The target was TusB, a sulfurtransferase complex subunit from Methanothermobacter. Its binding site combined a helical surface, a strand at the C-terminus and neighbouring loops, and the binder was a helical miniprotein of 85 residues. All structures and binding effects described here were predicted by computation, and none was measured.

Target sequence: MGSVGFLVTKSPSELSFKTFLDLLDIWCEEYLKVYLISNGIYAAMEGNRYSHTIREISRTGNVFARKEDLMARGITREMLIDGVEVLEGLDRVVVDIMENLDMVFTF

Starting binder sequence: MDKEKEKFRKSWKILSDFAHDEEDYRNAVNGLMGAIKDDEEAGIKFYEEDKEDIKKKVRGEDMEILLDVIEEQKKKYEKKLKKLQ

Here is the predicted structure of the unmutated complex.
Amino acid sequence: MGSVGFLVTKSPSELSFKTFLDLLDIWCEEYLKVYLISNGIYAAMEGNRYSHTIREISRTGNVFARKEDLMARGITREMLIDGVEVLEGLDRVVVDIMENLDMVFTF
Amino acid sequence: MDKEKEKFRKSWKILSDFAHDEEDYRNAVNGLMGAIKDDEEAGIKFYEEDKEDIKKKVRGEDMEILLDVIEEQKKKYEKKLKKLQ
């Protein structure tokens, strides 16, 4: 095993988000990448219910939020958890899924 | 190998037990397929030990696809064992 990706489309307020966190805990010993897209970018915002968990993961630089989804919702960089990286488009996500990640879970 | 199998089992149980709608169901099935493809030895063993639970929760057409994947993974594992002999 070597690397596990999480593609998160649901916000912290949705039931599926807790399921994402439970799986994250199972696979936390692996190299992780977390892509927050669509409503999932709300998990990148400071002050959300699970911001402490997201902050700890982001310290390794492995949490990404899609710029286009942030812009569509009026979310600025100053509103984001420190350490979350902003990605333009989905190209890097697609490359990682196809070439670099051993397993991907979607929420 | 036992460690990897247990991670697959825990993941399957969480995903399948928490499935509330069609999207959750699809994510659970996709995760199951991914686990089995990722590690043919641990994935096959997980399937063989948990197949009754999997059969209860996975719908027929998805089950057909899953069985094809299992057969492919068994062939890959058998080829590996032959090369070590």

Each mutant was made from, and compared with, the baseline: the best design up to that point, initially the starting binder.

## Mutant 1

The edits p.Leu15Ala/p.Phe18Met/p.Asp24Leu were made together. In binder helix 1, Leu15 lay against target Leu23, Phe105 and Phe107, and Phe18 against target Leu15, Ser16 and Thr19. Binder Asp24, in helix 2, had no steady target partner. The modelled interaction became much weaker, and no reliable complex emerged. Shortening Leu15 plausibly removed hydrophobic packing, although the edits were not separated.

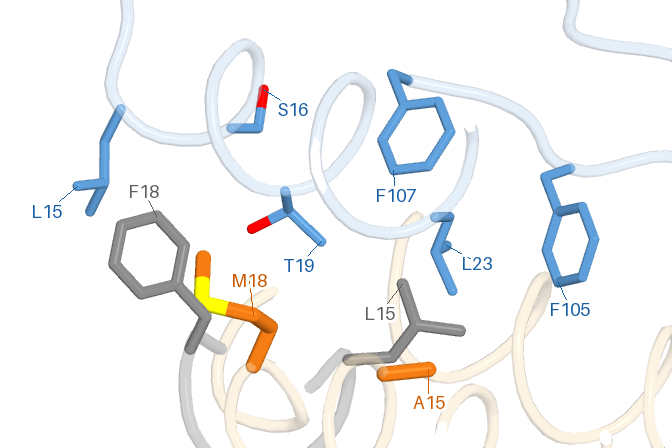
The p.Leu15Ala and p.Phe18Met edits, with old side chains in gray, new ones in orange, and target Leu15, Thr19, Leu23, Phe105 and Phe107 in blue. In every panel, a dashed line is a polar contact in that particular model; the text counts only contacts that most of the models share.

## Mutant 2

In helix 1, p.Lys7Met replaced a lysine that rested on target Ile26 and Trp27 and formed a salt bridge with target Glu30. The edit was predicted to impair binding, and the binder's placement became uncertain. Methionine is similarly long but uncharged, suggesting that the positive charge mattered.

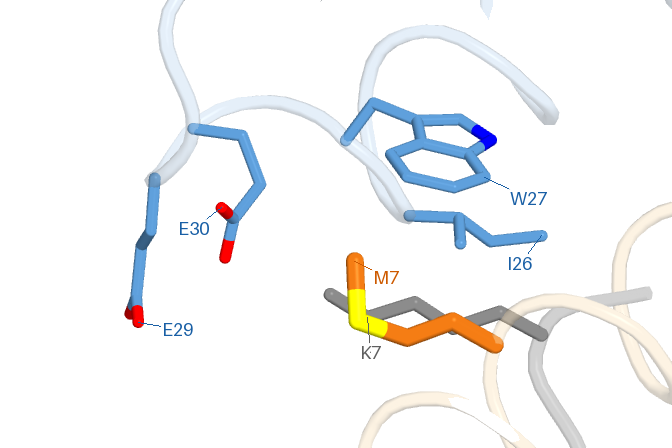
The p.Lys7Met edit beside target Ile26, Trp27, Glu29 and Glu30.

## Mutant 3

The edit p.Phe18His put a smaller, more polar ring where phenylalanine had met target Leu15, Ser16 and Thr19. Predicted binding was essentially unchanged, and the baseline was kept. Histidine retained only the Thr19 contact, while binder Glu4, Phe8 and Asp38 lost touch with target Met1. The broader packing of Phe18 therefore appeared dispensable.

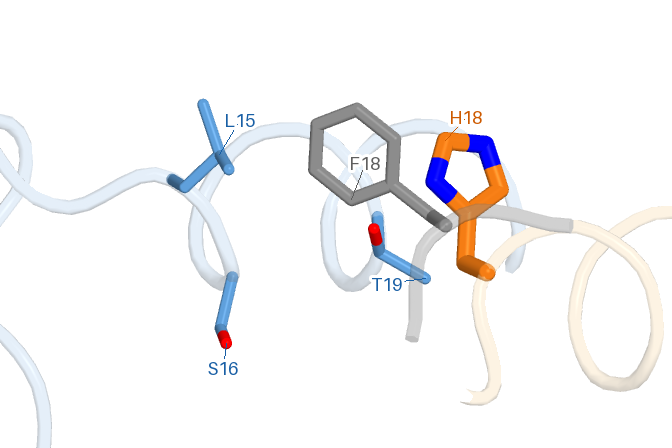
The p.Phe18His edit with target Leu15, Ser16 and Thr19.

## Mutant 4

With p.Leu15Ile, the leucine facing target Leu23, Phe105 and Phe107 was exchanged for its isomer. The calculation strongly disfavored this mutant and gave no dependable binding geometry. Isoleucine is comparably hydrophobic but branches nearer the backbone, so it may have fitted this patch, or the helix, less well.

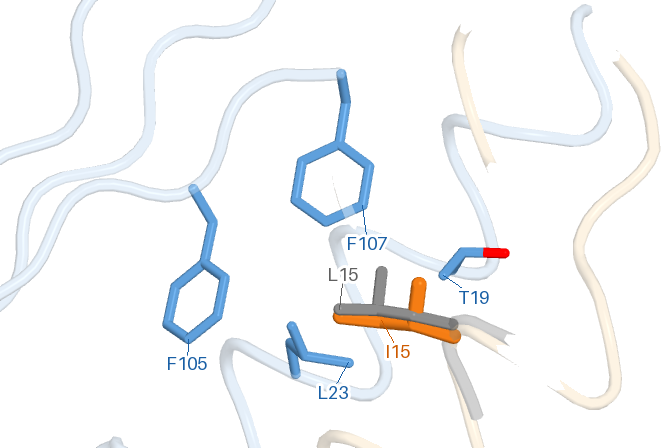
The p.Leu15Ile edit near target Leu23, Phe105 and Phe107.

## Mutant 5

In helix 2, p.Glu23Tyr replaced a glutamate that was salt-bridged to target Lys10. The mutant underperformed in silico, and its contacts could not be assigned with confidence. A neutral aromatic ring probably could not make up for the lost charge pair.

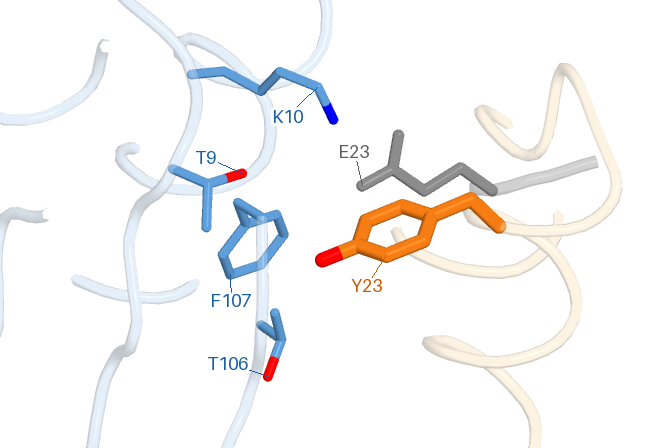
The p.Glu23Tyr edit with target Thr9, Lys10, Thr106 and Phe107.

## Mutant 6

The combination p.Glu4Ile/p.Leu15Tyr/p.Phe18Asp altered helix 1. Binder Glu4 touched target Met1 and lay near the like charge of target Glu30. Binder Leu15 met target Leu23, Phe105 and Phe107, and binder Phe18 covered target Leu15, Ser16 and Thr19. The modelled interaction weakened, with no well-defined arrangement of the chains. A bulky tyrosine in the hydrophobic patch or an aspartate near target Asp22 could have been responsible, but neither was isolated.

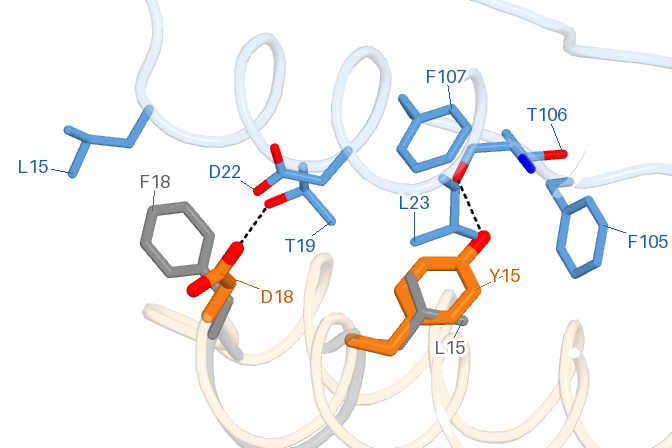
The p.Leu15Tyr and p.Phe18Asp edits with target Thr19, Asp22, Leu23, Phe105 and Phe107.

## Mutant 7

The edit p.Ile14Trp enlarged a helix 1 side chain that lay against target Asp22 and Leu23. It was predicted to impair binding severely, and the binder could not be placed reliably. The broad, rigid indole may have been hard to accommodate against the target helix.

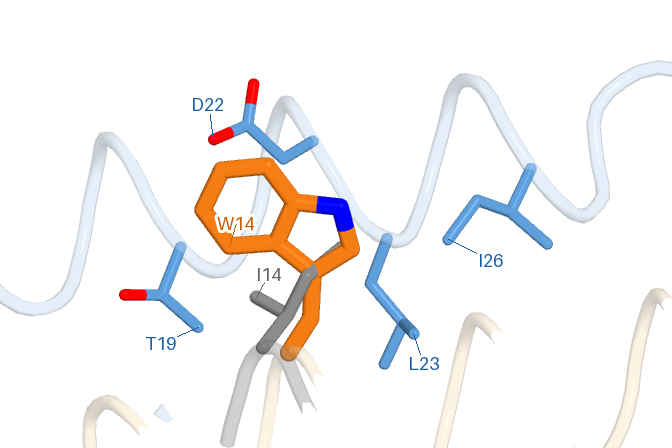
The p.Ile14Trp edit beside target Thr19, Asp22, Leu23 and Ile26.

## Mutant 8

In helix 2, p.Ala35Met lengthened a residue that had no consistent target contact. The modelled interaction became much stronger, and this mutant became the baseline. Methionine reached Met103 and Phe105 on the target strand, probably covering hydrophobic surface beyond alanine's reach. Elsewhere, binder Glu4 gained contact with target Trp27, while binder Glu4, Phe8 and Asp38 lost contact with target Met1.

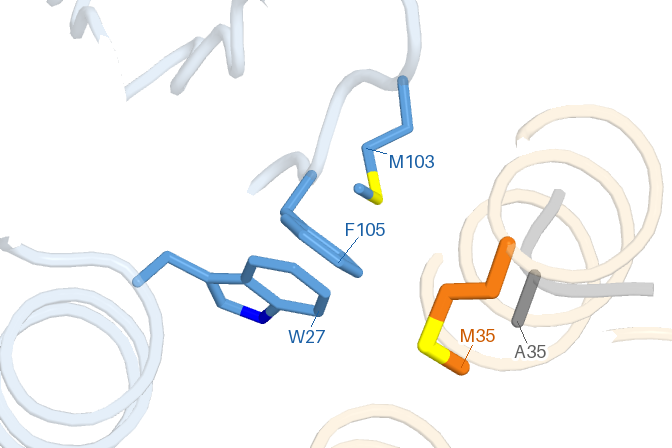
The p.Ala35Met edit with target Trp27, Met103 and Phe105.

## Mutant 9

The single edit p.Glu4Ile replaced the glutamate that now touched target Trp27 and remained close to target Glu30. The mutant outperformed the baseline in silico by a wide margin and was carried forward. Isoleucine settled against target Met1, and the gain likely reflected relief of charge repulsion together with nonpolar packing. The same edit had been present in mutant 6, where its companions may have masked a benefit.

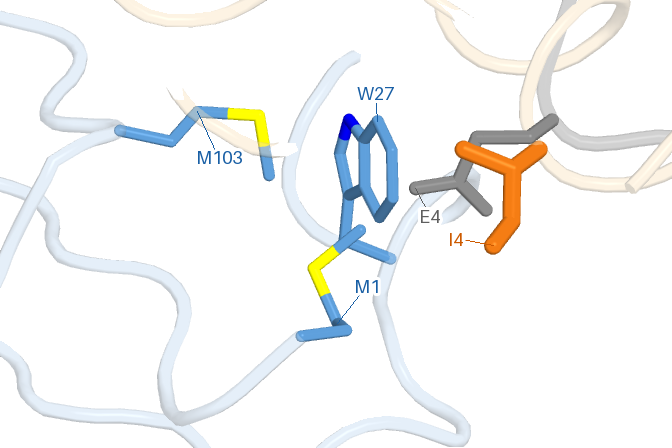
The p.Glu4Ile edit near target Met1, Trp27 and Met103.

## Mutant 10

The edits p.Lys7Trp/p.Asn27Gln/p.Met35Trp spanned both interface helices. Binder Lys7 engaged target Ile26, Trp27 and Glu30, binder Asn27 touched target Thr106, and binder Met35 covered target Met103 and Phe105. This combination was heavily disfavored by the calculation, which yielded no trustworthy complex. Loss of the lysine's charge may have contributed, as in mutant 2, as may crowding by the larger side chains.

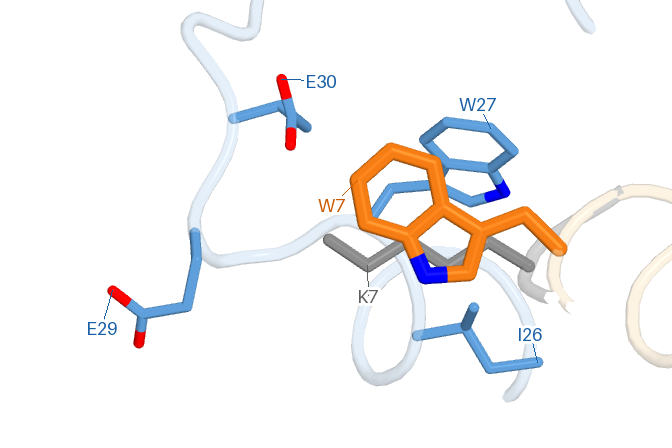
The p.Lys7Trp edit with target Ile26, Trp27, Glu29 and Glu30.

## Mutant 11

This mutant carried p.Ile14Arg/p.Phe18His/p.Asp38Ala. Binder Ile14 contacted target Asp22, Leu23 and Ile26, and binder Phe18 met target Leu15 and Thr19. In helix 2, binder Asp38 touched target Met1 and Met103, near the like charge of target Asp102. The edits were predicted to improve binding, and all entered the baseline.

Arg14 still lay against target Asp22 and Leu23 and added a salt bridge to Asp22. His18 only grazed target Thr19 and Asp22, and Ala38 touched target Met103. Binder Lys7 also paired with target Glu29 and binder Phe8 regained target Met1, while binder Met35 lost target Met103. Since p.Phe18His alone had been neutral earlier, better charge matching at position 14, 38 or both seemed the likelier cause.

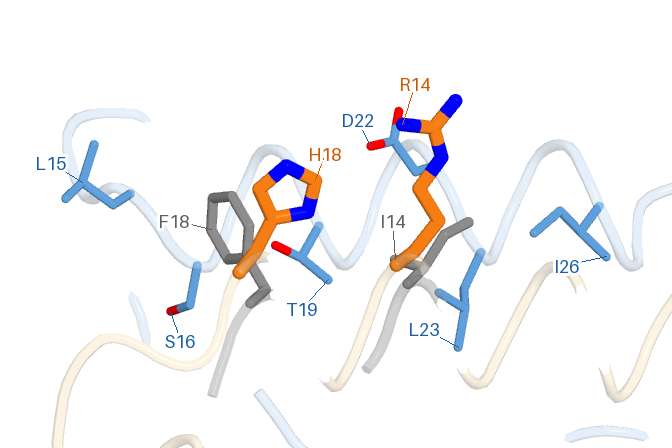
The p.Ile14Arg and p.Phe18His edits with target Leu15, Thr19, Asp22, Leu23 and Ile26.

## Mutant 12

The edit p.Ile4Tyr introduced an aromatic side chain where isoleucine had touched target Met1. The calculation showed no clear preference, so isoleucine was retained. Tyrosine lay against target Trp27 and Glu30 and hydrogen-bonded to Glu30 and the target Gly2 backbone, while binder Phe8 lost target Met1. Different uncharged side chains apparently served similarly here through different contacts.

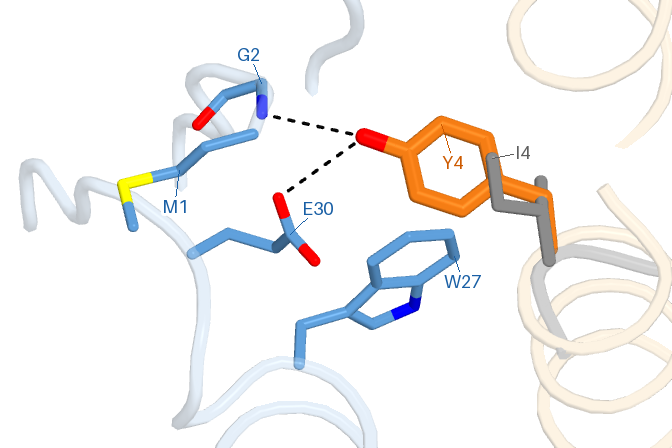
The p.Ile4Tyr edit beside target Met1, Gly2, Trp27 and Glu30.

## Mutant 13

In helix 1, p.Lys10Leu replaced a lysine that leaned on target Ile26. The mutant performed about as well as the baseline in silico and was not adopted. Leucine kept the same contact, suggesting that this position contributed through its hydrocarbon portion and did not need a charge.

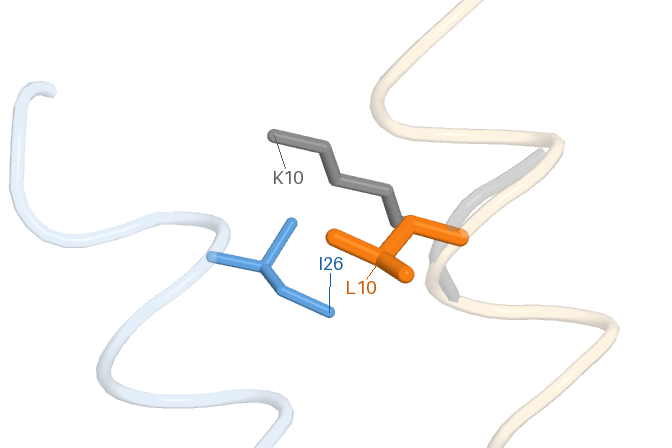
The p.Lys10Leu edit next to target Ile26.

## Mutant 14

With p.Met35Leu, a branched side chain replaced the methionine resting on target Phe105. The modelled interaction weakened. Leucine still touched Phe105, but binder Ile4 lost target Met1 and binder Phe8 lost target Met103. The local contact did not explain the result, although methionine's reach and flexibility may have let the wider interface seat better.

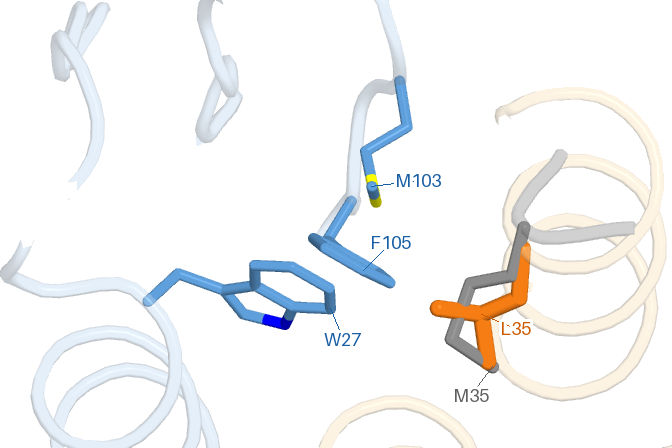
The p.Met35Leu edit with target Trp27, Met103 and Phe105.

## Mutant 15

The edit p.Lys37Gly removed a helix 2 side chain that had no persistent target contact. The modelled interaction stayed about level, and the baseline was unchanged. Glycine likewise made no lasting contact, although binder Met35 regained target Met103. Glycine tends to destabilize helices, but no such cost was apparent at this position outside the interface.

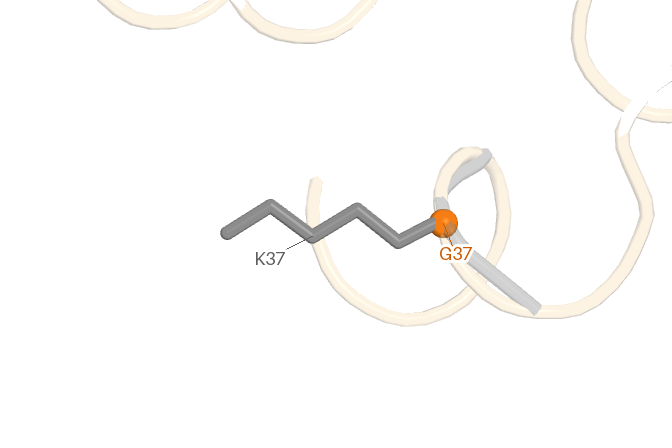
The p.Lys37Gly edit, with no target residue close enough to be drawn.

## Mutant 16

The edit p.Lys7Ala truncated the lysine that lay across target Ile26 and Trp27 and now paired with target Glu29 and Glu30. The mutant underperformed markedly in silico, leaving its bound orientation unresolved. Alanine presumably gave up both charge pairing and packing, consistent with the milder penalty for the longer methionine on an earlier baseline.

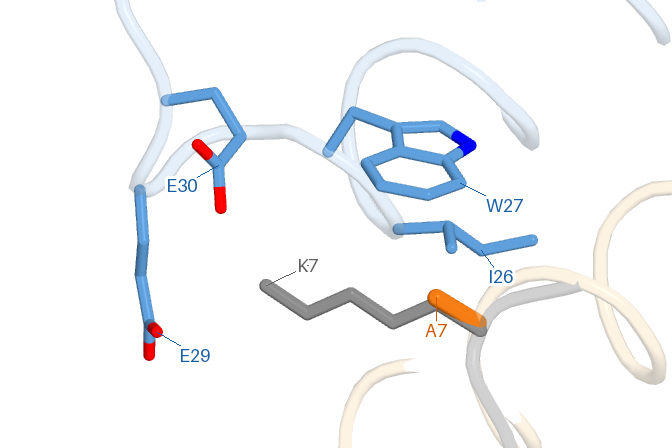
The p.Lys7Ala mutant laid onto the baseline's pose, with target Ile26, Trp27, Glu29 and Glu30.

## Mutant 17

In helix 1, p.Ser11Leu replaced a serine that touched target Leu23 and hydrogen-bonded to target Trp27. The edit was predicted to impair binding greatly, and no convincing complex was obtained. Leucine lacks the hydroxyl group and was probably too large for this closely packed position, despite its hydrophobic surroundings.

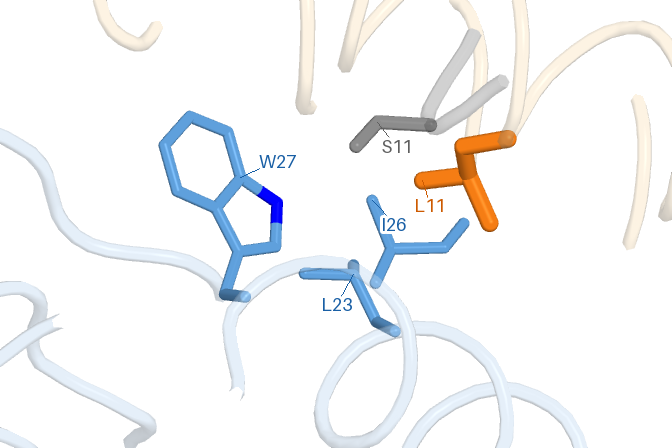
The p.Ser11Leu edit near target Leu23, Ile26 and Trp27.

## Final design and target preferences

The best design overall was mutant 11, which carried p.Glu4Ile/p.Ile14Arg/p.Phe18His/p.Ala35Met/p.Asp38Ala relative to the start. It far outperformed the starting binder in silico, and its interface was predicted with confidence.

Final binder sequence: MDKIKEKFRKSWKRLSDHAHDEEDYRNAVNGLMGMIKADEEAGIKFYEEDKEDIKKKVRGEDMEILLDVIEEQKKKYEKKLKKLQ

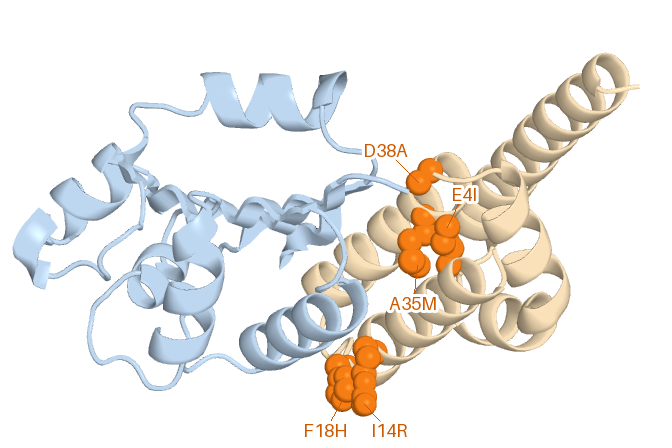
The final complex, with the target in pale blue, the binder in pale orange and side chains that differ from the start as orange spheres.

The predictions favored a closely fitted hydrophobic centre. Binder Leu15 met target Leu23, Phe105 and Phe107, and the small, polar binder Ser11 hydrogen-bonded to target Trp27. At binder position 35, methionine suited the target strand better than alanine or leucine. Binder Phe8 lay against target Met1, Trp27 and Met103, but was never varied.

Around this centre, the predictions favored complementary charges: binder Lys7 against target Glu29 and Glu30, and binder Glu23 against target Lys10. Position 4 was best served by an uncharged side chain, either isoleucine or tyrosine. Binder Arg14, opposite target Asp22, and Ala38 were supported only as part of a combination, while positions 10, 18 and 37 tolerated the single edits tried. The calculations argued against an acid at binder position 4, loss of charge at 7 or 23, leucine at 11, tryptophan at 14, and even a modest reshaping of the leucine at 15.